Biochemist: Which surface of the target does the binder cover?

Structural biologist: A mostly helical patch of an HNH domain-containing protein, rich in alanine and leucine. The binder, an 86-residue minibinder, meets it with helices 1 and 4. All structures and outcomes here are computed, and none has been tested experimentally.

Biochemist: The target sequence is MRVSRTLPGGHISPAKLARGPNGLPLCRWCDLEILAKRRRTFCSDYCVHQWRLRTDPGYLREQVFSRDRGICAACGIDAVAAWNALKRSRGTARAAGLRLYGMKSIASRRSLWDADHIRPVAEGGGQCDLDNLRTLCLLCHREATAALRKRLRQREKRTIAMQR

The starting binder is MSRRGRRGRRLTREERRRLVEILDEFLEELEEAEGPEEKKRVYKKYMERIKREFSESEIVMEEVKEVEKGDLSIGAAQQLLFLAMI

Computed backbone of the complex, before any changes:
């Protein structure tokens, strides 16, 4: 299966899966017949993993964290350490940290990092393979988003100019 | 933290407050800066201001030296603010 981006997911009864030439159900991820008798909707844990990366945002986030441990790919800050420091801070230091991250209160978020596509959907990417995912702290994520918006505006201007 | 133990002193409450004030101004100017050259100018401006105002603080000066080893980025502000939060 070459669907690289998000999928709707959801539950399906094994009886409703499409069938292959030998009458066996096709794996939801790879489209090959499921040969293992203990498997019903996926061939293997590998296929489950690939499916979950595309259907379960929490799973995707856990996989990115397992690899990156909250270290920002752009600036190198340990976002976990920063989060713990912010949670323990008081007074003017707390207020400054909240302002820096654009947060009304500690309750606004569960962390100071996001999983981000290296090649975004808008630029022909959006692949949910781990090698197209990175950890960004909130500030670098905002900068990456702003840079993307600038590139898209410039592309639109060029497209309009060429149409004239 | 793990850097050579605790040879220096913690920031005083006033030093911490002043560092936070400077960093807040830095981030505001950085967000308003247009283009890479203006952002670089803002970064240098505020690093020099911190060095001048905290020249007697071993803790701040050591952290500034570590920050300056890396690329100019918004992460520099986060590292210095992290110092002020602990």
């Amino acid at each position: 299966m070459r669907v690289s981006r998000t999928l709707p997911g959801g539950h399906i009864s094994p009886a409703k899966l499409a069938r292959g030439p030998n009458g066996l159900p096709l794996c939801r991820w790879c489209d090959l017949e499921i040969l293992a008798k203990r498997r019903r909707t996926f061939c293997s844990d590998y296929c489950v993993h690939q499916w979950r990366l595309r259907t379960d945002p929490g799973y995707l986030r856990e996989q990115v964290f397992s690899r990156d441990r909250g270290i920002c790919a752009a600036c190198g800050i340990d976002a976990v350490a920063a989060w713990n420091a912010l949670k323990r801070s008081r007074g003017t230091a707390r207020a400054a940290g909240l302002r820096l991250y654009g947060m009304k209160s500690i309750a606004s978020r569960r962390s100071l990092w996001d999983a981000d596509h290296i090649r975004p959907v808008a630029e022909g990417g959006g692949q949910c393979d781990l090698d197209n995912l990175r950890t960004l702290c909130l500030l670098c994520h905002r900068e990456a988003t702003a840079a993307l918006r600038k590139r898209l505006r410039q592309r639109e201007k060029r497209t309009i100019a060429m149409q004239r | 933290m793990s850097r050579r133990g605790r040879r220096g002193r913690r920031l005083t409450r006033e030093e911490r407050r002043r560092l936070v004030e400077i960093l807040d101004e830095f981030l505001e100017e950085l967000e308003e800066a247009e283009g890479p050259e203006e952002k670089k100018r803002v970064y240098k401006k505020y690093m020099e201001r911190i060095k001048r105002e905290f020249s007697e603080s071993e803790i701040v000066m050591e952290e500034v030296k570590e920050v300056e080893k890396g690329d100019l980025s918004i992460g520099a502000a986060q590292q210095l603010l992290f110092l002020a939060m602990i």

Each step mutates the template, meaning the best binder so far. First come p.Gly75Ala and p.Gln79Arg. Binder Gly75 grazes target Cys75, and Gln79 rests on target Ile77. Is the variant a stronger or weaker binder?

Structural biologist: Stronger, in the prediction, so it becomes the template. Ala75 sits against target Cys75, while Arg79 hydrogen-bonds to that cysteine's backbone. Either could help, and alanine also suits a helix better than glycine.

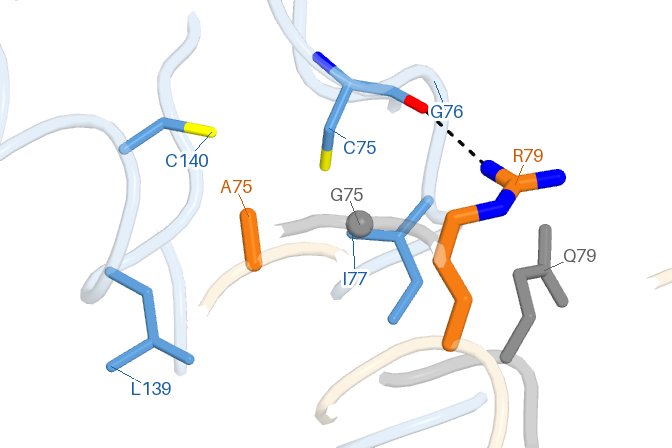
Binder p.Gly75Ala and p.Gln79Arg by target Cys75 and Ile77, with old side chains gray, new ones orange and target residues blue. Only one of the repeated predictions is pictured each time, with dashes for its possible hydrogen bonds; the description keeps to bonds found in a majority of the models.

Biochemist: Binder Ala77 brushes target Leu100. Does p.Ala77Asp improve or worsen binding?

Structural biologist: It is predicted to worsen it, and the binder cannot be placed reliably. A charge is probably unwelcome beside that leucine.

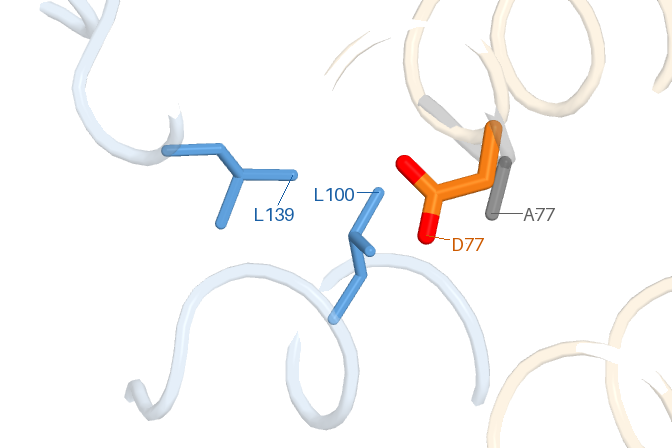
Binder p.Ala77Asp with target Leu100 and Leu139.

Biochemist: Binder Asp24 forms a salt bridge with target Arg99, while Lys40 has no lasting target contact. Could p.Asp24Lys with p.Lys40Arg weaken the interaction?

Structural biologist: Yes, the predicted loss is large, and the placement is uncertain. I suspect repulsion between Lys24 and target Arg99, though the mutations are not separated.

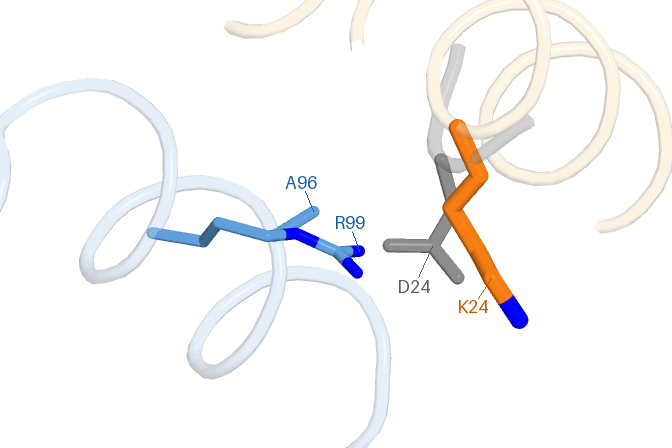
Binder p.Asp24Lys with target Ala96 and Arg99.

Biochemist: Binder Val20 lies against target Thr92 and Ala93. What is your best estimate for p.Val20Ala?

Structural biologist: It strengthens binding, by this estimate, and is carried forward. Ala20 keeps those contacts, binder Glu21 reaches target Thr92, and Asp24 reaches target Ala96, although Gln78 leaves target Cys137. The smaller side chain may let helix 1 settle closer.

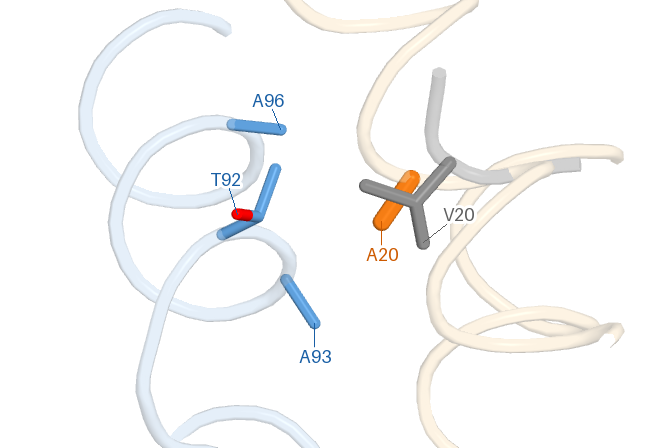
Binder p.Val20Ala with target Thr92, Ala93 and Ala96.

Biochemist: Binder Leu27 touches target Arg99 and Leu100, and Phe82 covers target Ala81, Ala82 and Ala85. If I introduce p.Leu27Ala and p.Phe82Trp, does binding go down?

Structural biologist: Yes, predicted binding drops sharply. Ala27 keeps its partners, but Trp82 retains only target Ala81. Binder Glu31 also loses target Arg99, and Gln78 loses target Leu100. Tryptophan may be too bulky, alanine too small, or both.

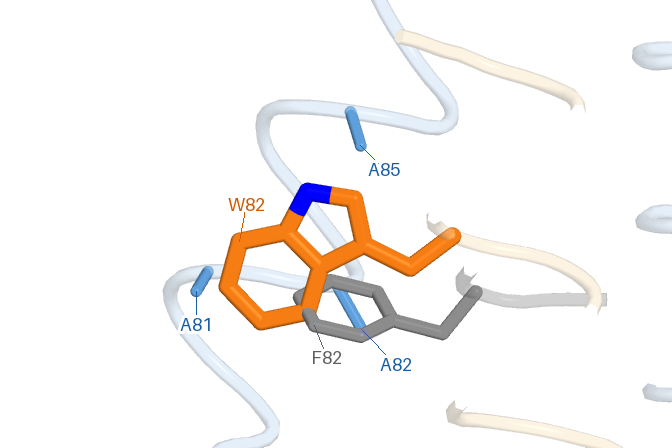
Binder p.Phe82Trp with target Ala81, Ala82 and Ala85.

Biochemist: Binder Leu81 meets target Ala96 and Leu100, and Met85 meets target Ala85, Leu86 and Ser89. Would p.Leu81Phe with p.Met85Arg make the binder better?

Structural biologist: Probably not; it looks far worse, and no dependable arrangement emerges. A rigid ring could crowd this largely nonpolar surface, and arginine could bury a charge there.

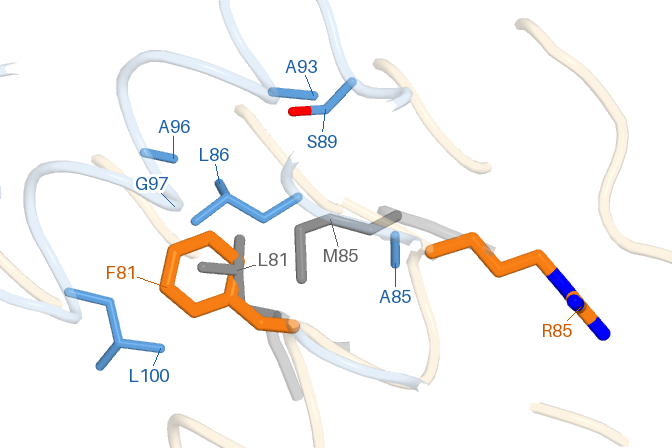
Binder p.Leu81Phe and p.Met85Arg with target Ala85, Leu86, Ala96 and Leu100.

Biochemist: Binder Ala20 sits against target Thr92 and Ala93. Is the p.Ala20Gln variant stronger or weaker than the template?

Structural biologist: Much weaker, as modelled, with the binder's position in doubt. Alanine beats both valine and glutamine, which suggests there is little room here.

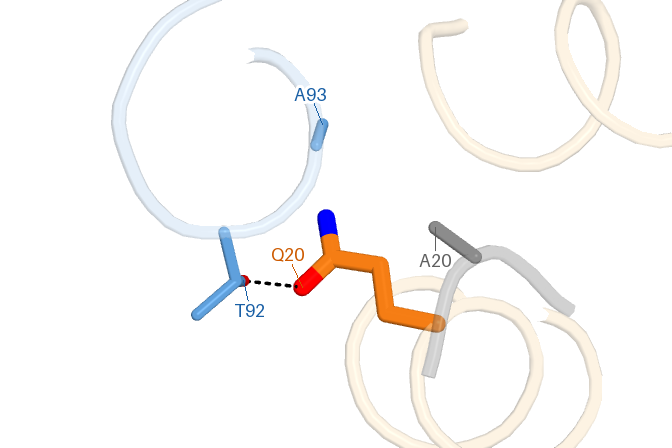
Binder p.Ala20Gln with target Thr92 and Ala93.

Biochemist: Binder Ile74 contacts target Leu100 and Leu139. Can you tell me whether p.Ile74Leu improves or worsens binding?

Structural biologist: It improves predicted binding and joins the template. Leu74 touches the same leucines, and binder Met85 loses target Ser89, so the contacts don't explain the gain. Leucine's greater preference for helices might contribute.

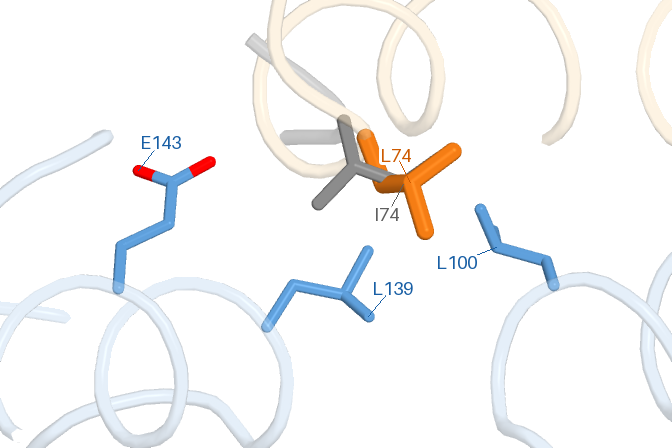
Binder p.Ile74Leu with target Leu100, Leu139 and Glu143.

Biochemist: Binder Glu21 touches target Thr92, Asp24 pairs with target Arg99, and Phe82 covers the target alanines. Gln78 nestles among target Ile77, Leu100, Tyr101 and Leu139, hydrogen-bonding to the tyrosine. Could p.Glu21Lys, p.Asp24Glu, p.Gln78Leu and p.Phe82His together weaken the interaction?

Structural biologist: Yes, the prediction is far worse and gives no trustworthy placement. Leucine cannot make that hydrogen bond, and histidine is more polar than phenylalanine, but no single mutation can be blamed.

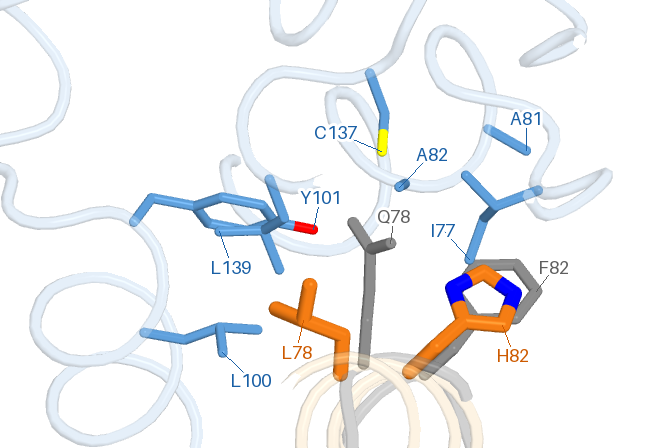
Binder p.Gln78Leu and p.Phe82His, overlaid on the earlier design's pose, with target Ile77, Ala81, Ala82 and Tyr101.

Biochemist: Binder Asp71, in a loop, has no steady target partner, and Met85 touches target Ala85 and Leu86. Would you estimate that p.Asp71Pro with p.Met85Leu strengthens, weakens or preserves binding?

Structural biologist: Preserves it, by this estimate, so the template stays. Pro71 makes no stable contact either, Leu85 shifts to target Ala93, and binder Asp24 gains target Thr92. One nonpolar contact seems to replace another.

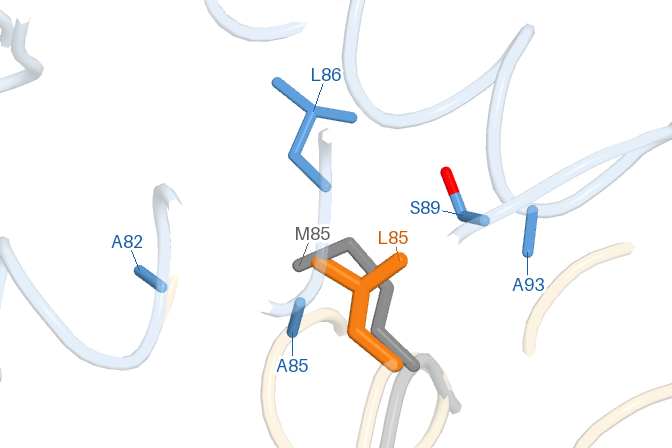
Binder p.Met85Leu with target Ala85, Leu86 and Ala93.

Biochemist: Binder Leu27 and Glu28 lean on target Arg99, with Leu27 also on target Leu100. Arg79 now only skims target Cys75, and Ile86 skims target Ala85. If I introduce p.Leu27Val, p.Glu28Arg, p.Arg79Leu and p.Ile86Ser, does binding go down?

Structural biologist: Yes, it falls steeply in the model. Val27 keeps its partners, Leu79 and Ser86 have none, and the binder shifts, losing contacts with target Thr92, Ala96 and Leu100. Arg28 lies near target Arg99, making repulsion one plausible cause.

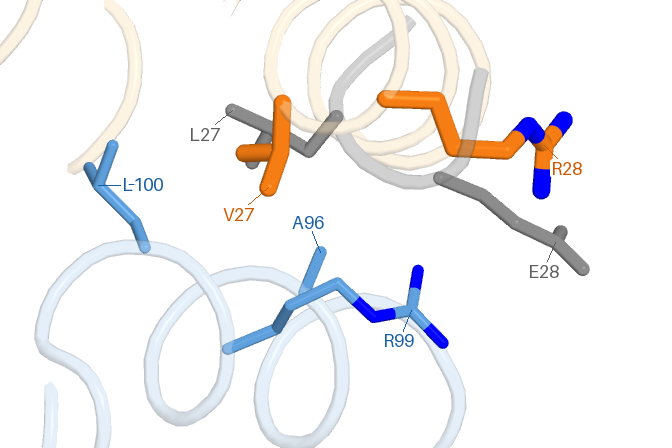
Binder p.Leu27Val and p.Glu28Arg with target Arg99 and Leu100.

Biochemist: Would p.Met85Leu alone, replacing the methionine against target Ala85 and Leu86, make the binder better?

Structural biologist: Probably not; it looks unchanged, and the template keeps methionine. Leu85 holds those contacts and adds target Ala93. Either nonpolar side chain apparently serves.

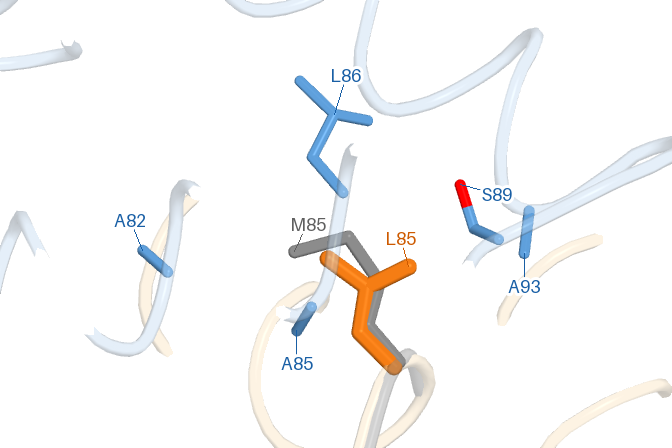
Binder p.Met85Leu with target Ala85, Leu86 and Ala93.

Biochemist: Binder Gln78 hydrogen-bonds to target Tyr101 and touches target Ile77, Leu100 and Leu139. Is the p.Gln78Gly variant stronger or weaker?

Structural biologist: Weaker, by prediction. Glycine loses the hydrogen bond and only grazes the other residues, probably leaving a hollow. Binder Asp24 gains target Thr92, and the Leu74 backbone hydrogen-bonds to target Glu143, but that seems insufficient.

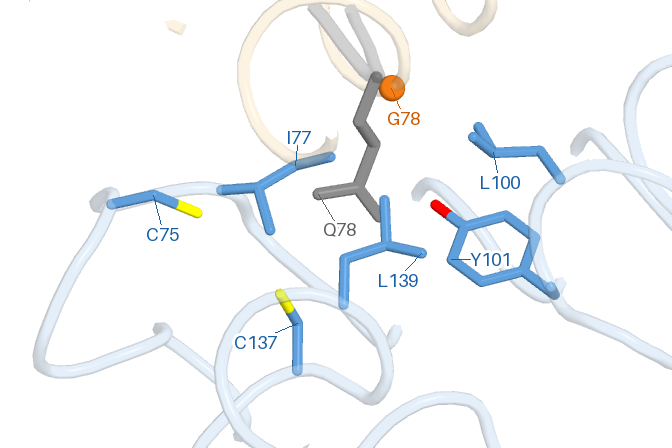
Binder p.Gln78Gly with target Ile77, Leu100, Tyr101 and Leu139.

Biochemist: Binder Lys40, Ile59, Leu72 and Ala77 have no persistent target contacts in this template. Do p.Lys40Asn, p.Ile59Leu, p.Leu72Phe and p.Ala77Leu together improve or worsen binding?

Structural biologist: They improve it in the prediction, and all are carried forward. Of these, only Leu77 reaches the target, brushing Leu100. Binder Met85 regains target Ser89, while Gln78 loses target Leu100. These small shifts don't clearly explain the gain, and no mutation can be credited individually.

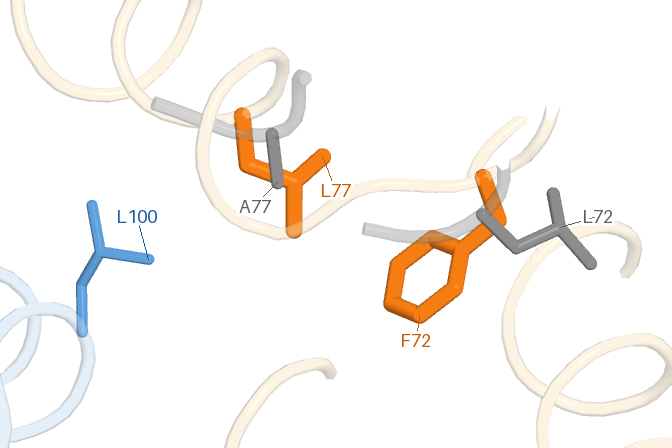
Binder p.Ala77Leu and p.Leu72Phe with target Leu100.

Biochemist: Binder Asp24 and Leu27 engage target Arg99, Leu27 and Leu77 meet target Leu100, and Ala75 skims target Cys75, Leu139, Cys140 and Glu143. Could p.Asp24Lys, p.Leu27Lys, p.Ala75Val and p.Leu77Glu weaken the interaction?

Structural biologist: Yes, greatly, according to the model, which cannot settle on a placement. Lysines beside target Arg99 and glutamate beside target Leu100 are all plausible culprits, echoing earlier charged mutations.

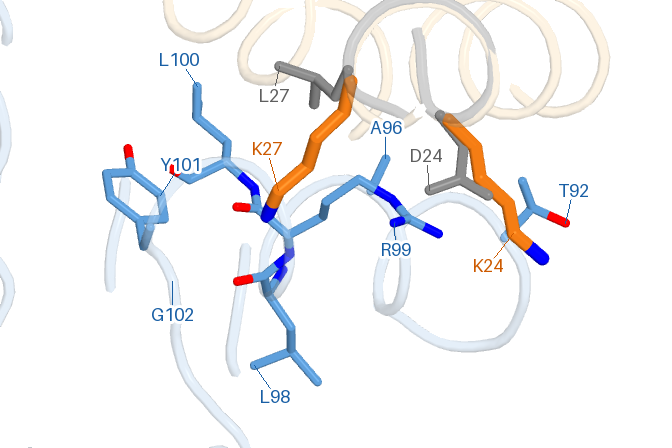
Binder p.Asp24Lys and p.Leu27Lys, overlaid on the earlier design's pose, with target Arg99 and Leu100.

Biochemist: Binder Gln78 now touches target Ile77 and Leu139 and still hydrogen-bonds to target Tyr101. What is your best estimate for p.Gln78Gly on this template?

Structural biologist: A large weakening, by this estimate. Glycine again leaves only faint contacts. Binder Leu74 gains the backbone bond to target Glu143 but loses target Leu100, and Met85 loses target Ser89. Small gains along helix 1 apparently cannot replace the glutamine.

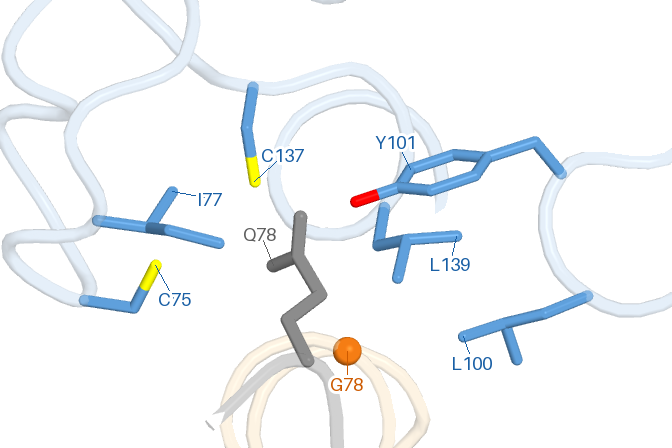
Binder p.Gln78Gly with target Ile77, Tyr101 and Leu139.

Biochemist: Binder Asp24 and Glu31 form salt bridges with target Arg99, Glu28 rests against it, and Phe82 spans the target alanines. If I introduce p.Asp24Thr, p.Glu28Tyr, p.Glu31Leu and p.Phe82Leu, does binding go down?

Structural biologist: Yes, predicted binding drops. Tyr28 hydrogen-bonds to target Arg99 and Leu31 still touches it, but the salt bridges vanish, and Leu82 reaches only target Ala82. Lost charge pairing and reduced coverage could both matter.

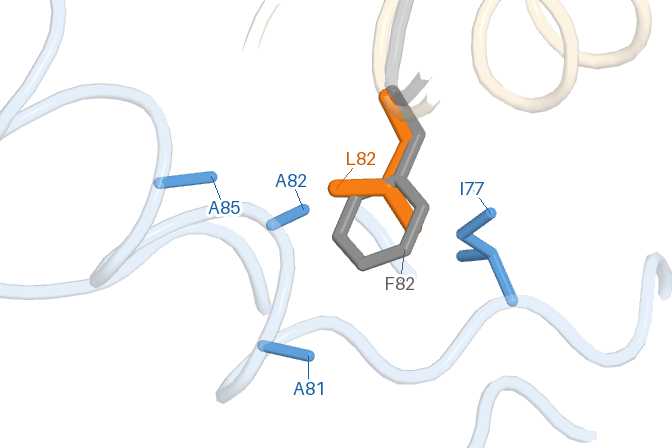
Binder p.Phe82Leu with target Ala81, Ala82 and Ala85.

Biochemist: Binder Ser73, in a loop, lightly touches target Glu143. Would p.Ser73Ala make the binder better?

Structural biologist: Probably not; it looks about the same, so the template stands. Ala73 makes the same light contact, while binder Glu21 loses target Thr92. The hydroxyl seems dispensable.

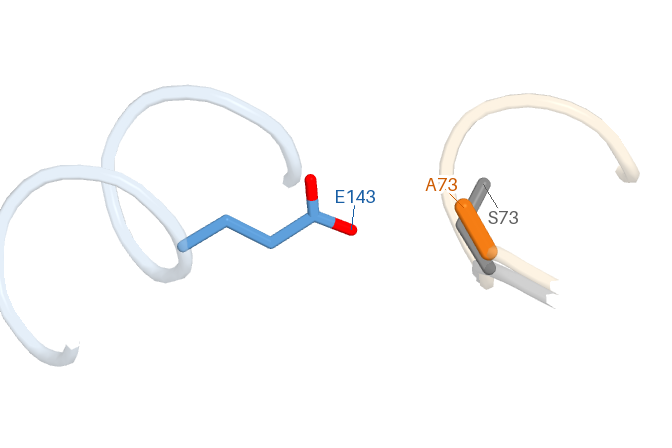
Binder p.Ser73Ala with target Glu143.

Biochemist: Which design is best overall?

Structural biologist: The template from step 14, predicted to be far better than the start, with a confidently modelled interface. It carries p.Val20Ala, p.Lys40Asn, p.Ile59Leu, p.Leu72Phe, p.Ile74Leu, p.Gly75Ala, p.Ala77Leu and p.Gln79Arg. Its sequence is MSRRGRRGRRLTREERRRLAEILDEFLEELEEAEGPEEKNRVYKKYMERIKREFSESELVMEEVKEVEKGDFSLAALQRLLFLAMI

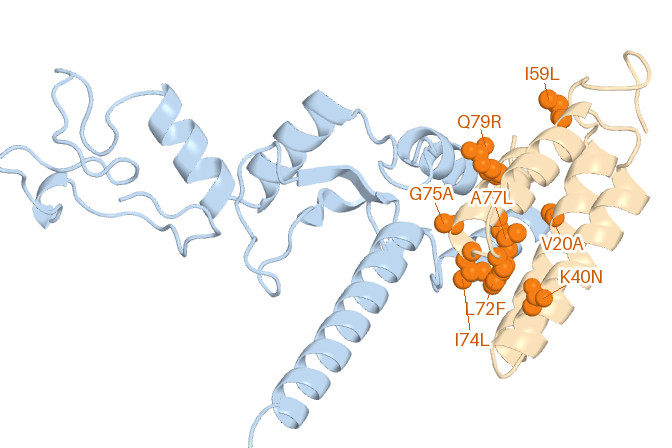
The final complex, with the target pale blue, the binder pale orange and side chains that differ from the start as orange spheres.

Biochemist: So what does this target want from a binder?

Structural biologist: On binder helix 1, the predictions favor a small residue at 20 against target Thr92 and Ala93, Leu27 against target Leu100, and acidic Asp24, Glu28 and Glu31 around target Arg99. On helix 4, they favor Gln78 hydrogen-bonded to target Tyr101, Leu74 and Leu81 against target Leu100, Phe82 across the target alanines, and methionine or leucine at 85.

They disfavor glutamine at binder position 20, glycine at 78 and aspartate at 77. On less direct evidence, from combined mutations, they also argue against positive charge near target Arg99, a charged residue at 85, and changing the size of Leu27, Leu81 or Phe82.